Reading a Helical Face: Acidic Patches, Methionines and One Arginine

Some protein surfaces offer a binder one obvious pocket. This one offers a mixture: a helix that shows greasy side chains and acidic ones close together, and beside it a set of loops with positive charge, a proline and a tyrosine. A binder has to cover the greasy parts without burying charges that have no partner, and it has to do so with side chains that fit. The question here is which side chains manage that, and how much room each position leaves for change.

The target is a response regulatory domain-containing protein from unclassified Bosea, and the sequence shown may be one domain of it. Domains of this family typically act as switches in bacterial signaling, turned on by phosphorylation of an aspartate.

Target sequence: MSSLVVLVVEDDAMIRMDVVSMIEDAGIEVVEASNADEAILLLESRPEITVVFTDIEMPGSMNGLKLAFAVRDRWPPVTIIIASGRIRPQPDEMPTDVTFLRKPYSEASVMEAVRRAA

The binder is a minibinder of 72 residues, built largely from two helices that lie against the target.

Starting design: SMTRIERFEFFINNFRPILLKRLDEYAEAGEEVKRTGTKESKDRLQDVGLIIAQLLIGGENQKRFLKEDLAK

Here is the predicted structure of the unmutated complex.
Amino acid sequence: MSSLVVLVVEDDAMIRMDVVSMIEDAGIEVVEASNADEAILLLESRPEITVVFTDIEMPGSMNGLKLAFAVRDRWPPVTIIIASGRIRPQPDEMPTDVTFLRKPYSEASVMEAVRRAA
Amino acid sequence: SMTRIERFEFFINNFRPILLKRLDEYAEAGEEVKRTGTKESKDRLQDVGLIIAQLLIGGENQKRFLKEDLAK
């Protein structure tokens, strides 16, 4: 378990590309999803995924917080990083053992969170 | 995922239209705050503003990546 594979879940294509670039430039493998449903399918088909980085405030049928609960429930070893802007959920409103990033986040803060998951 | 060349092309073609759309949304949200003053309208304005801030950070990152590539 020495290698990281990060699933980046972000609905904004430009922001998603930026986060992916940060992580891949550090030599870490990335898998992309534009919504929570796609993320679930990838987690089901790609057992090598070790970290999920998700924006909590995604539009659609499942937001990033709901995704985080599903990940904790179905893939307990997976490290969860949640990014959110205006709202910071209380600890009892989040799954256990998540890393929380406030928007706007920097490359440094993303990479700190990802490397800590190692 | 995209190659570095594909990412640069995507950035060049899409950053300005995406940013301009979000700036329009920000202006619309600002007018909604003026008209209604509700918590919901203020929250929307803040949410769009945070998206714009995140986009601008990403734009600076892409400019830096390009500059580093050209220096090679």

Every structure and every ranking below is a computed estimate, and only experiments could confirm any of it.

In the starting model, the binder's helix 1 covers the target's M14 and M17 with F10, F15 and I18, while R4, R7 and R22 pair with the acidic D25, E24 and D12. Helix 2 reaches the loops. There D43 and D47 form salt bridges with the target's R86, A53 and I57 pack on P104, and Q54 hydrogen-bonds to the backbone of Y105. Further along, N61 meets D18 and R64 pairs with E107. Each trial below changes one or two binder residues in the best design so far, called the incumbent.

The first trial makes two substitutions in helix 1, F to Y at position 8 and F to Y at position 15. The double variant ranks higher than the starting design and becomes the incumbent. Residue 8 has no steady contact with the target before or after, and residue 15 packs on M14 in both models. The pose shifts, and R7 loses its salt bridge with E24. Tyrosine keeps the aromatic ring and adds a polar hydroxyl, but the contacts don't explain the gain, and the two changes can't be separated.

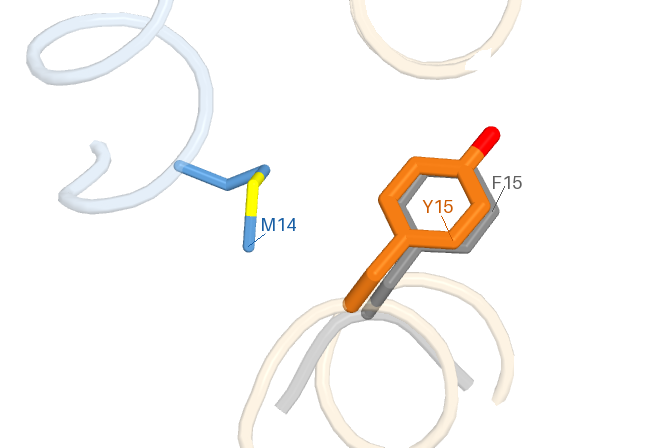
Close-up of F to Y at position 15, with the old side chain in gray, the new one in orange and the target's M14 in blue. These views use one predicted model apiece and draw its polar contacts as dashes; the text goes by what most predictions agree on, which may be fewer bonds.

Next comes G to N at position 58, in helix 2. It ranks lower, so the incumbent stays. The glycine only grazes the target's D18, whereas the asparagine packs on D18 and hydrogen-bonds to it. On paper that is a richer contact, yet the prediction gets worse as the pose shifts. A bulkier side chain may cost more here than its new bond returns, though the contacts alone don't settle it.

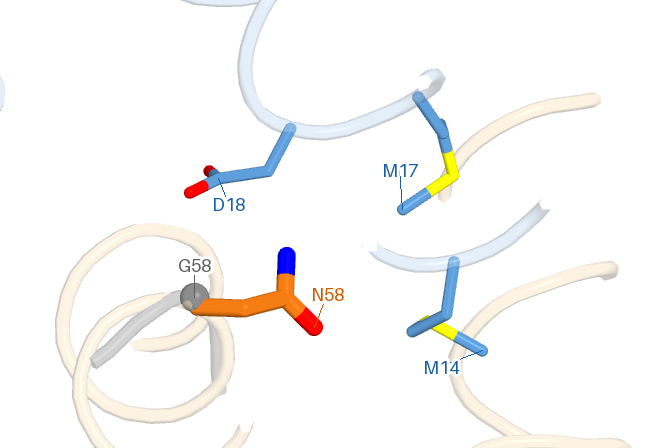
Close-up of G to N at position 58, with the target's M14, M17 and D18.

The third trial replaces R with I at position 7, in helix 1. This variant falls far below the incumbent and is dropped. In the incumbent, R7 lies along M17 and S21, hydrogen-bonds to S21 and forms a salt bridge with D25. With isoleucine the model no longer settles on a reliable placement, so there are no new contacts to read. The likely reason is charge: isoleucine can pack, but it can't answer an acidic residue.

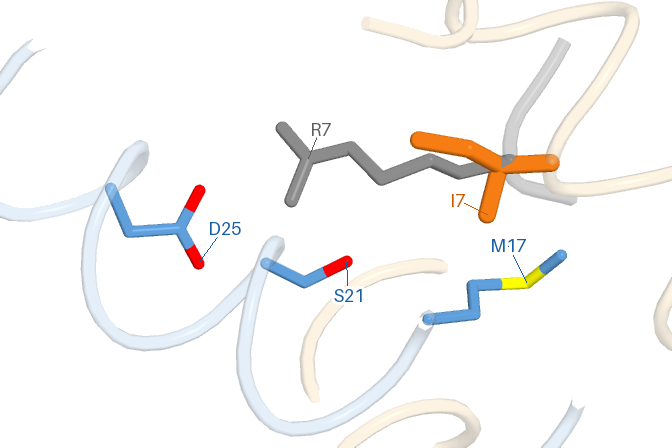
Close-up of R to I at position 7, laid over the target's M17, S21 and D25.

Two neighbors in helix 1 change together in the fourth trial, N to S at position 14 and Y to H at position 15. The result is level with the incumbent, which is kept. Residue 14 makes only marginal contact with M14 in either form, and the histidine packs on M14 as the tyrosine did. Histidine is also a flat aromatic ring with some polarity, which may be why so little changes.

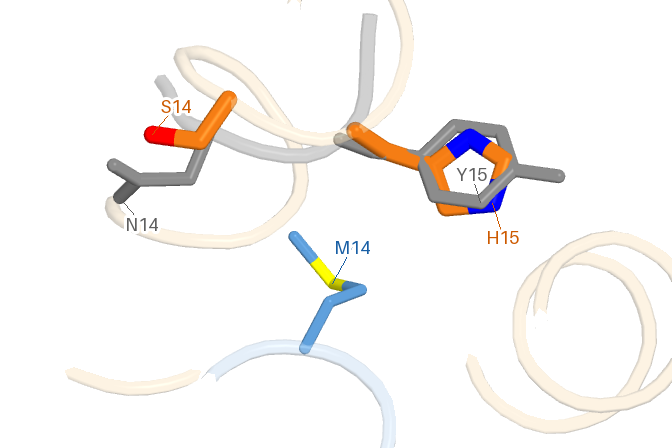
Close-up of N to S at position 14 and Y to H at position 15, near the target's M14.

Trial five is R to K at position 64, near the end of helix 2. It scores far below the incumbent, which stays in place. R64 forms a salt bridge with the target's E107, and for the lysine variant no dependable pose emerges. Lysine carries the same positive charge, so charge by itself doesn't seem to be enough here. The larger, flatter head group of arginine may matter, but the model can't show how.

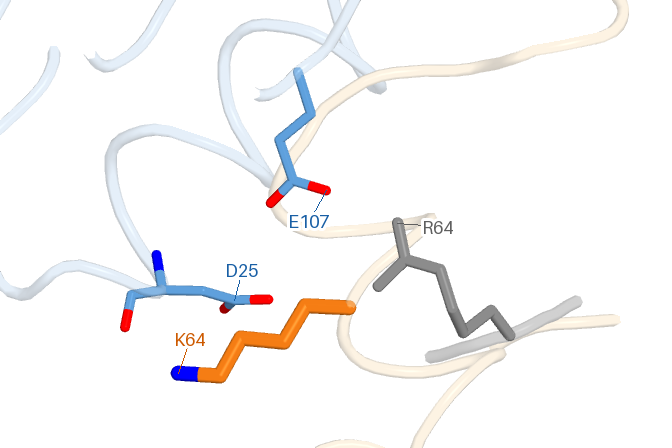
Close-up of R to K at position 64, laid onto the incumbent's pose, with the target's D25 and E107.

In the sixth trial, D becomes Y at position 43 and A becomes Y at position 53, both in helix 2. The pair is expected to hurt binding, and the incumbent remains. Y43 still packs on R86 but gives up the salt bridge that D43 made, and Y53 packs on P104 as the alanine did. Elsewhere the shifted pose gains contacts, including a salt bridge from R7 to E24 and a hydrogen bond from the backbone of G59 to D18. Losing a negative charge opposite R86 is a plausible cost, but the larger residue at 53 could be equally responsible.

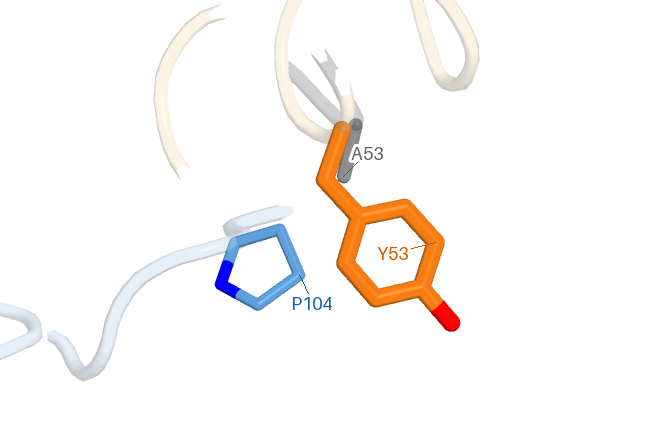
Close-up of A to Y at position 53, beside the target's P104.

Trial seven swaps F for L at position 65, in helix 2. Predicted affinity is much lower, and the substitution is not carried forward. In the incumbent, F65 sits in light contact with D18, S21, D25 and E107, and the leucine variant gives no trustworthy pose. Leucine is greasy too, so the loss of the broad aromatic ring is the simplest suspect.

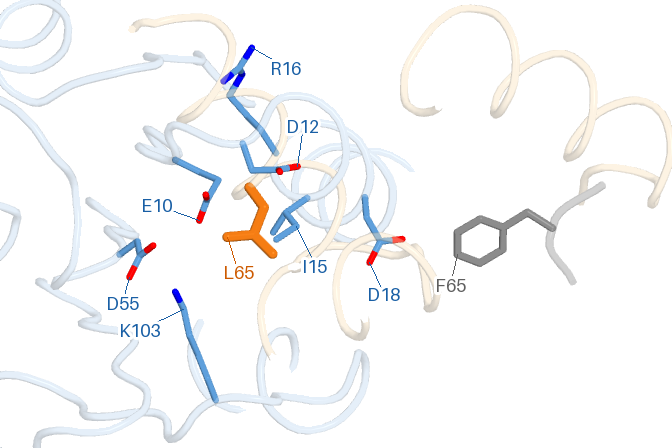
Close-up of F to L at position 65, laid onto the incumbent's pose, with the target's E10, D12, I15, R16, D18, D55 and K103.

Position 15 returns in trial eight, this time with Y to D alone. It ranks far lower than the incumbent, which holds. The tyrosine packs on M14, while the aspartate hardly reaches it. New contacts appear elsewhere, with R7 pairing with E24 and F65 packing on D25, but they don't make up the difference. A small, negatively charged side chain is a poor match for a greasy methionine.

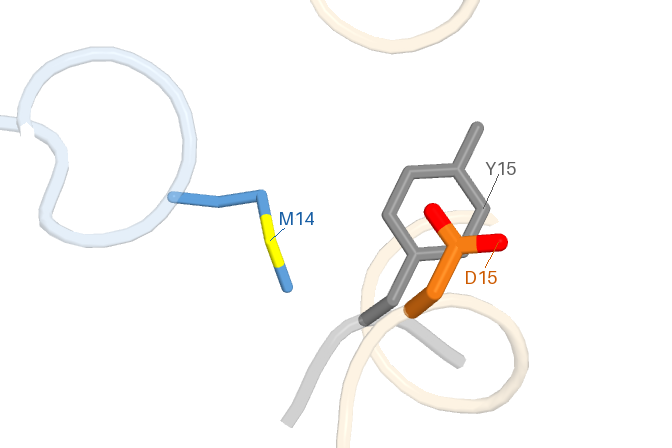
Close-up of Y to D at position 15, facing the target's M14.

The ninth trial puts isoleucine at two places, Y to I at position 15 and A to I at position 53. The variant lands far below the incumbent and is set aside. Before the change, Y15 packs on M14 and A53 on P104; afterward neither contact can be read, because the predicted pose is unreliable. Isoleucine has no aromatic ring to offer at 15 and is bulkier than alanine at 53. Either could be the problem, and this trial can't say which.

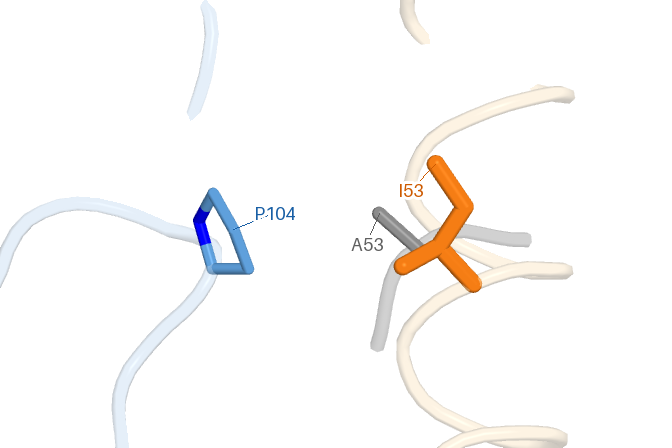
Close-up of A to I at position 53, laid onto the incumbent's pose, with the target's P104.

Trial ten pairs R to K at position 22, in helix 1, with D to T at position 43, in helix 2. Together they are expected to hurt badly, so the incumbent is unchanged. R22 forms a salt bridge with D12, and D43 both packs on R86 and pairs with it. No clear pose remains after the swap. Lysine keeps its charge while threonine has none, which makes the missing charge opposite R86 a reasonable suspect, though not a proven one.

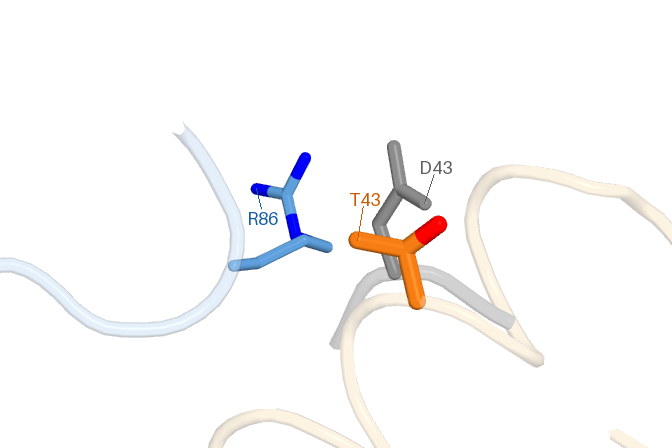
Close-up of D to T at position 43, laid onto the incumbent's pose, with the target's R86.

The eleventh trial combines F to L at position 10 with D to N at position 43. It scores below the incumbent, and neither change is kept. F10 covers A13, M14 and M17, while the leucine reaches only M17. N43 still packs on R86, without the salt bridge. So the variant loses both greasy coverage and a charge pair, and the blame may be shared.

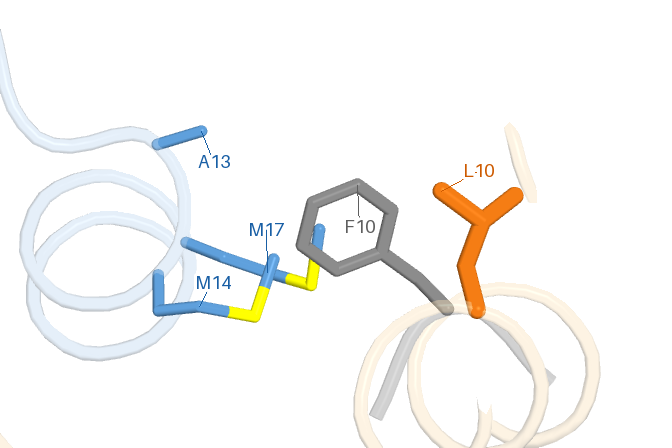
Close-up of F to L at position 10, with the target's A13, M14 and M17.

Trial twelve tests position 53 by itself, A to L. This ranks lower as well, and the alanine stays. Both residues pack on P104, and the shifted pose even gains contacts at R7, F11 and the backbone of G59. Since the contact with P104 survives, the extra size of leucine is the likeliest cost.

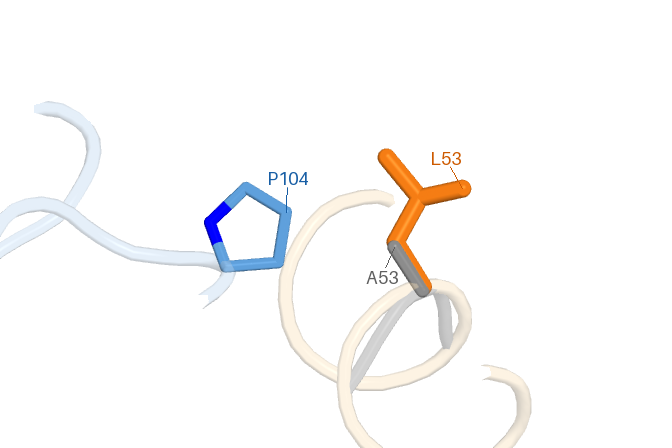
Close-up of A to L at position 53, against the target's P104.

In trial thirteen, D becomes L at position 47, in helix 2. Predicted affinity is lower, and the incumbent stands. D47 occupies a mixed spot, near the like-charged E57 but in a salt bridge with R86. Leucine removes the repulsion and packs on E57, yet it also gives up the salt bridge. The prediction suggests that the attraction is worth more than the relief.

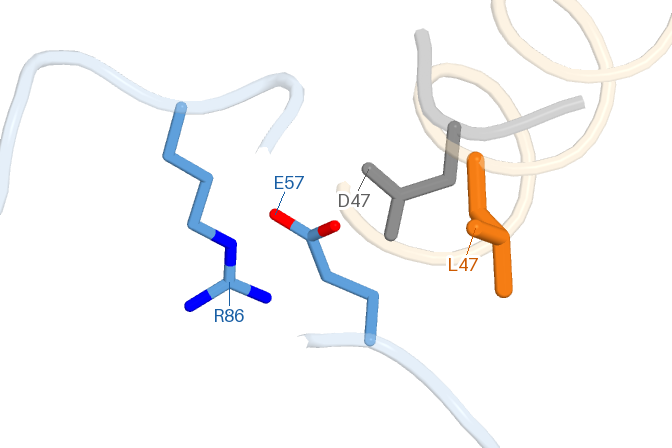
Close-up of D to L at position 47, between the target's E57 and R86.

Trial fourteen changes L to V at position 50 and Q to R at position 62, both in helix 2. The double variant ranks below the incumbent and goes no further. V50 packs on G85 and K103, where L50 packs on G85 and R86. R62 gains a salt bridge with D18 and touches M14 as well as M17, in place of the hydrogen bond from Q62 to D18. That looks like an improvement at 62, so the contacts don't explain the drop, unless the smaller valine is to blame.

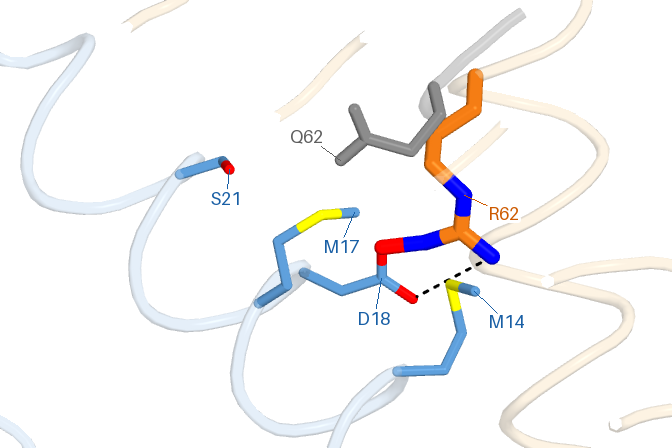
Close-up of Q to R at position 62, with the target's M14, M17, D18 and S21.

For trial fifteen, I becomes A at position 18 in helix 1, and D becomes E at position 47 in helix 2. The pair falls far below the incumbent, which is retained. I18 packs on M14, and D47 holds its salt bridge with R86; the new model gives no firm pose for either replacement. Alanine offers much less greasy surface, and glutamate keeps the charge on a longer chain, but the two effects can't be told apart.

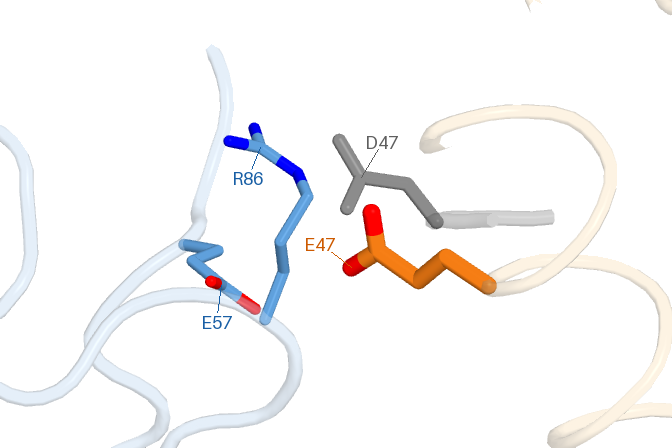
Close-up of D to E at position 47, laid onto the incumbent's pose, with the target's E57 and R86.

Trial sixteen is R to K at position 4, early in helix 1. It ranks higher and becomes the new incumbent. Oddly, the visible contact weakens: R4 forms a salt bridge with D25, while K4 only brushes against it. The positive charge near an acidic residue is preserved, but nothing in the contacts accounts for the gain.

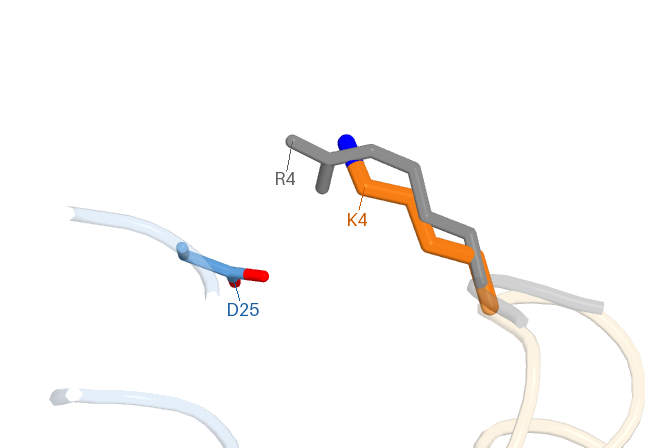
Close-up of R to K at position 4, near the target's D25.

The seventeenth trial returns to position 58 with G to A. This too is expected to help, and it replaces the incumbent. The glycine barely meets D18, whereas the alanine packs on it. Asparagine also made contact with D18 and ranked lower, so contact alone isn't the answer; a small, nonpolar side chain may simply suit the space better.

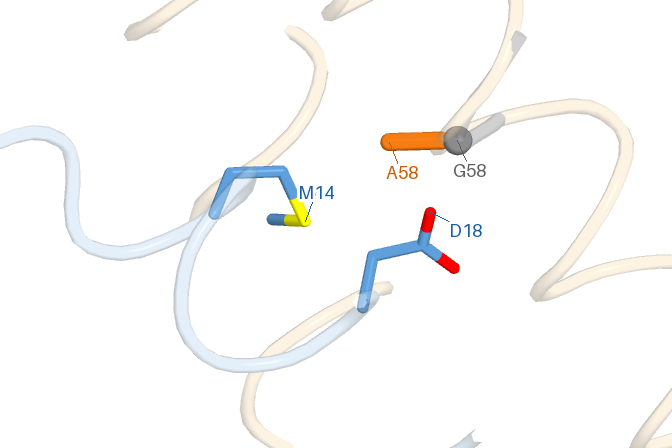
Close-up of G to A at position 58, with the target's M14 and D18.

Trial eighteen changes L to Q at position 20, in helix 1, and L to K at position 56, in helix 2. The outcome is a near tie, and the incumbent is kept. None of these side chains has a steady contact with the target in either version, which fits the lack of any clear effect.

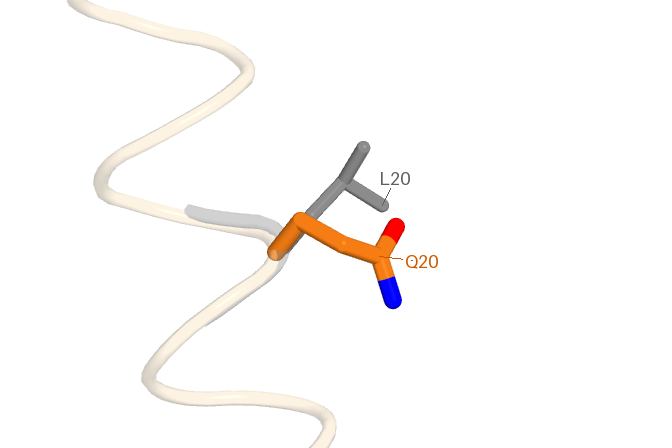
Close-up of L to Q at position 20, where no target residue is close enough to be drawn.

The best design overall is therefore the one from trial seventeen. It differs from the start by K4, Y8, Y15 and A58, ranks far above it, and has a confidently predicted interface.

Final design: SMTKIERYEFFINNYRPILLKRLDEYAEAGEEVKRTGTKESKDRLQDVGLIIAQLLIAGENQKRFLKEDLAK

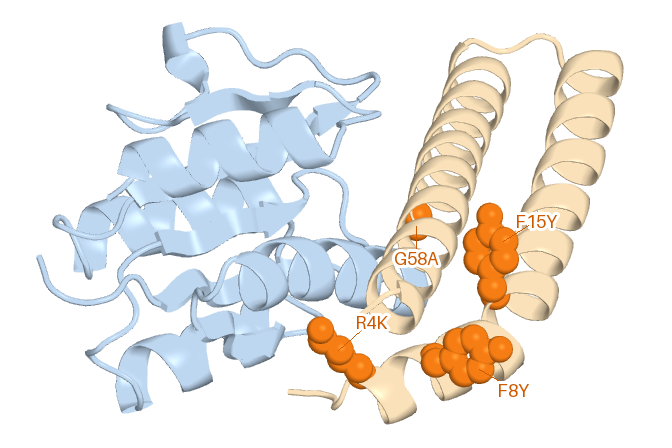
The whole final complex, with the target in pale blue, the binder in pale orange and the side chains that differ from the start as orange spheres.

What does this target want from a binder? On the target's helix, the predictions favor an aromatic side chain at 15 over M14: tyrosine and histidine both hold up, while aspartate does badly. Phenylalanine at 10 and isoleucine at 18 also cover this greasy patch, though their replacements were only tested alongside other changes. Arginine at 7 and 64 is strongly preferred near the acidic D25 and E107, and even lysine is a poor stand-in at 64. Position 4 is different, since lysine is favored there. Phenylalanine at 65 looks hard to replace with leucine.

Toward the loops, an aspartate at 47 is favored for its pairing with R86, and one at 43 probably is too, although each change at 43 came with a second one. Position 53, over P104, is best kept small. So is 58, beside D18, where alanine is favored over both glycine and asparagine. The things to avoid are a negative charge against M14, the loss of a charge that already has a partner, and extra bulk where a small residue fits. A new hydrogen bond or salt bridge in a model is not, by itself, a sign of a better design.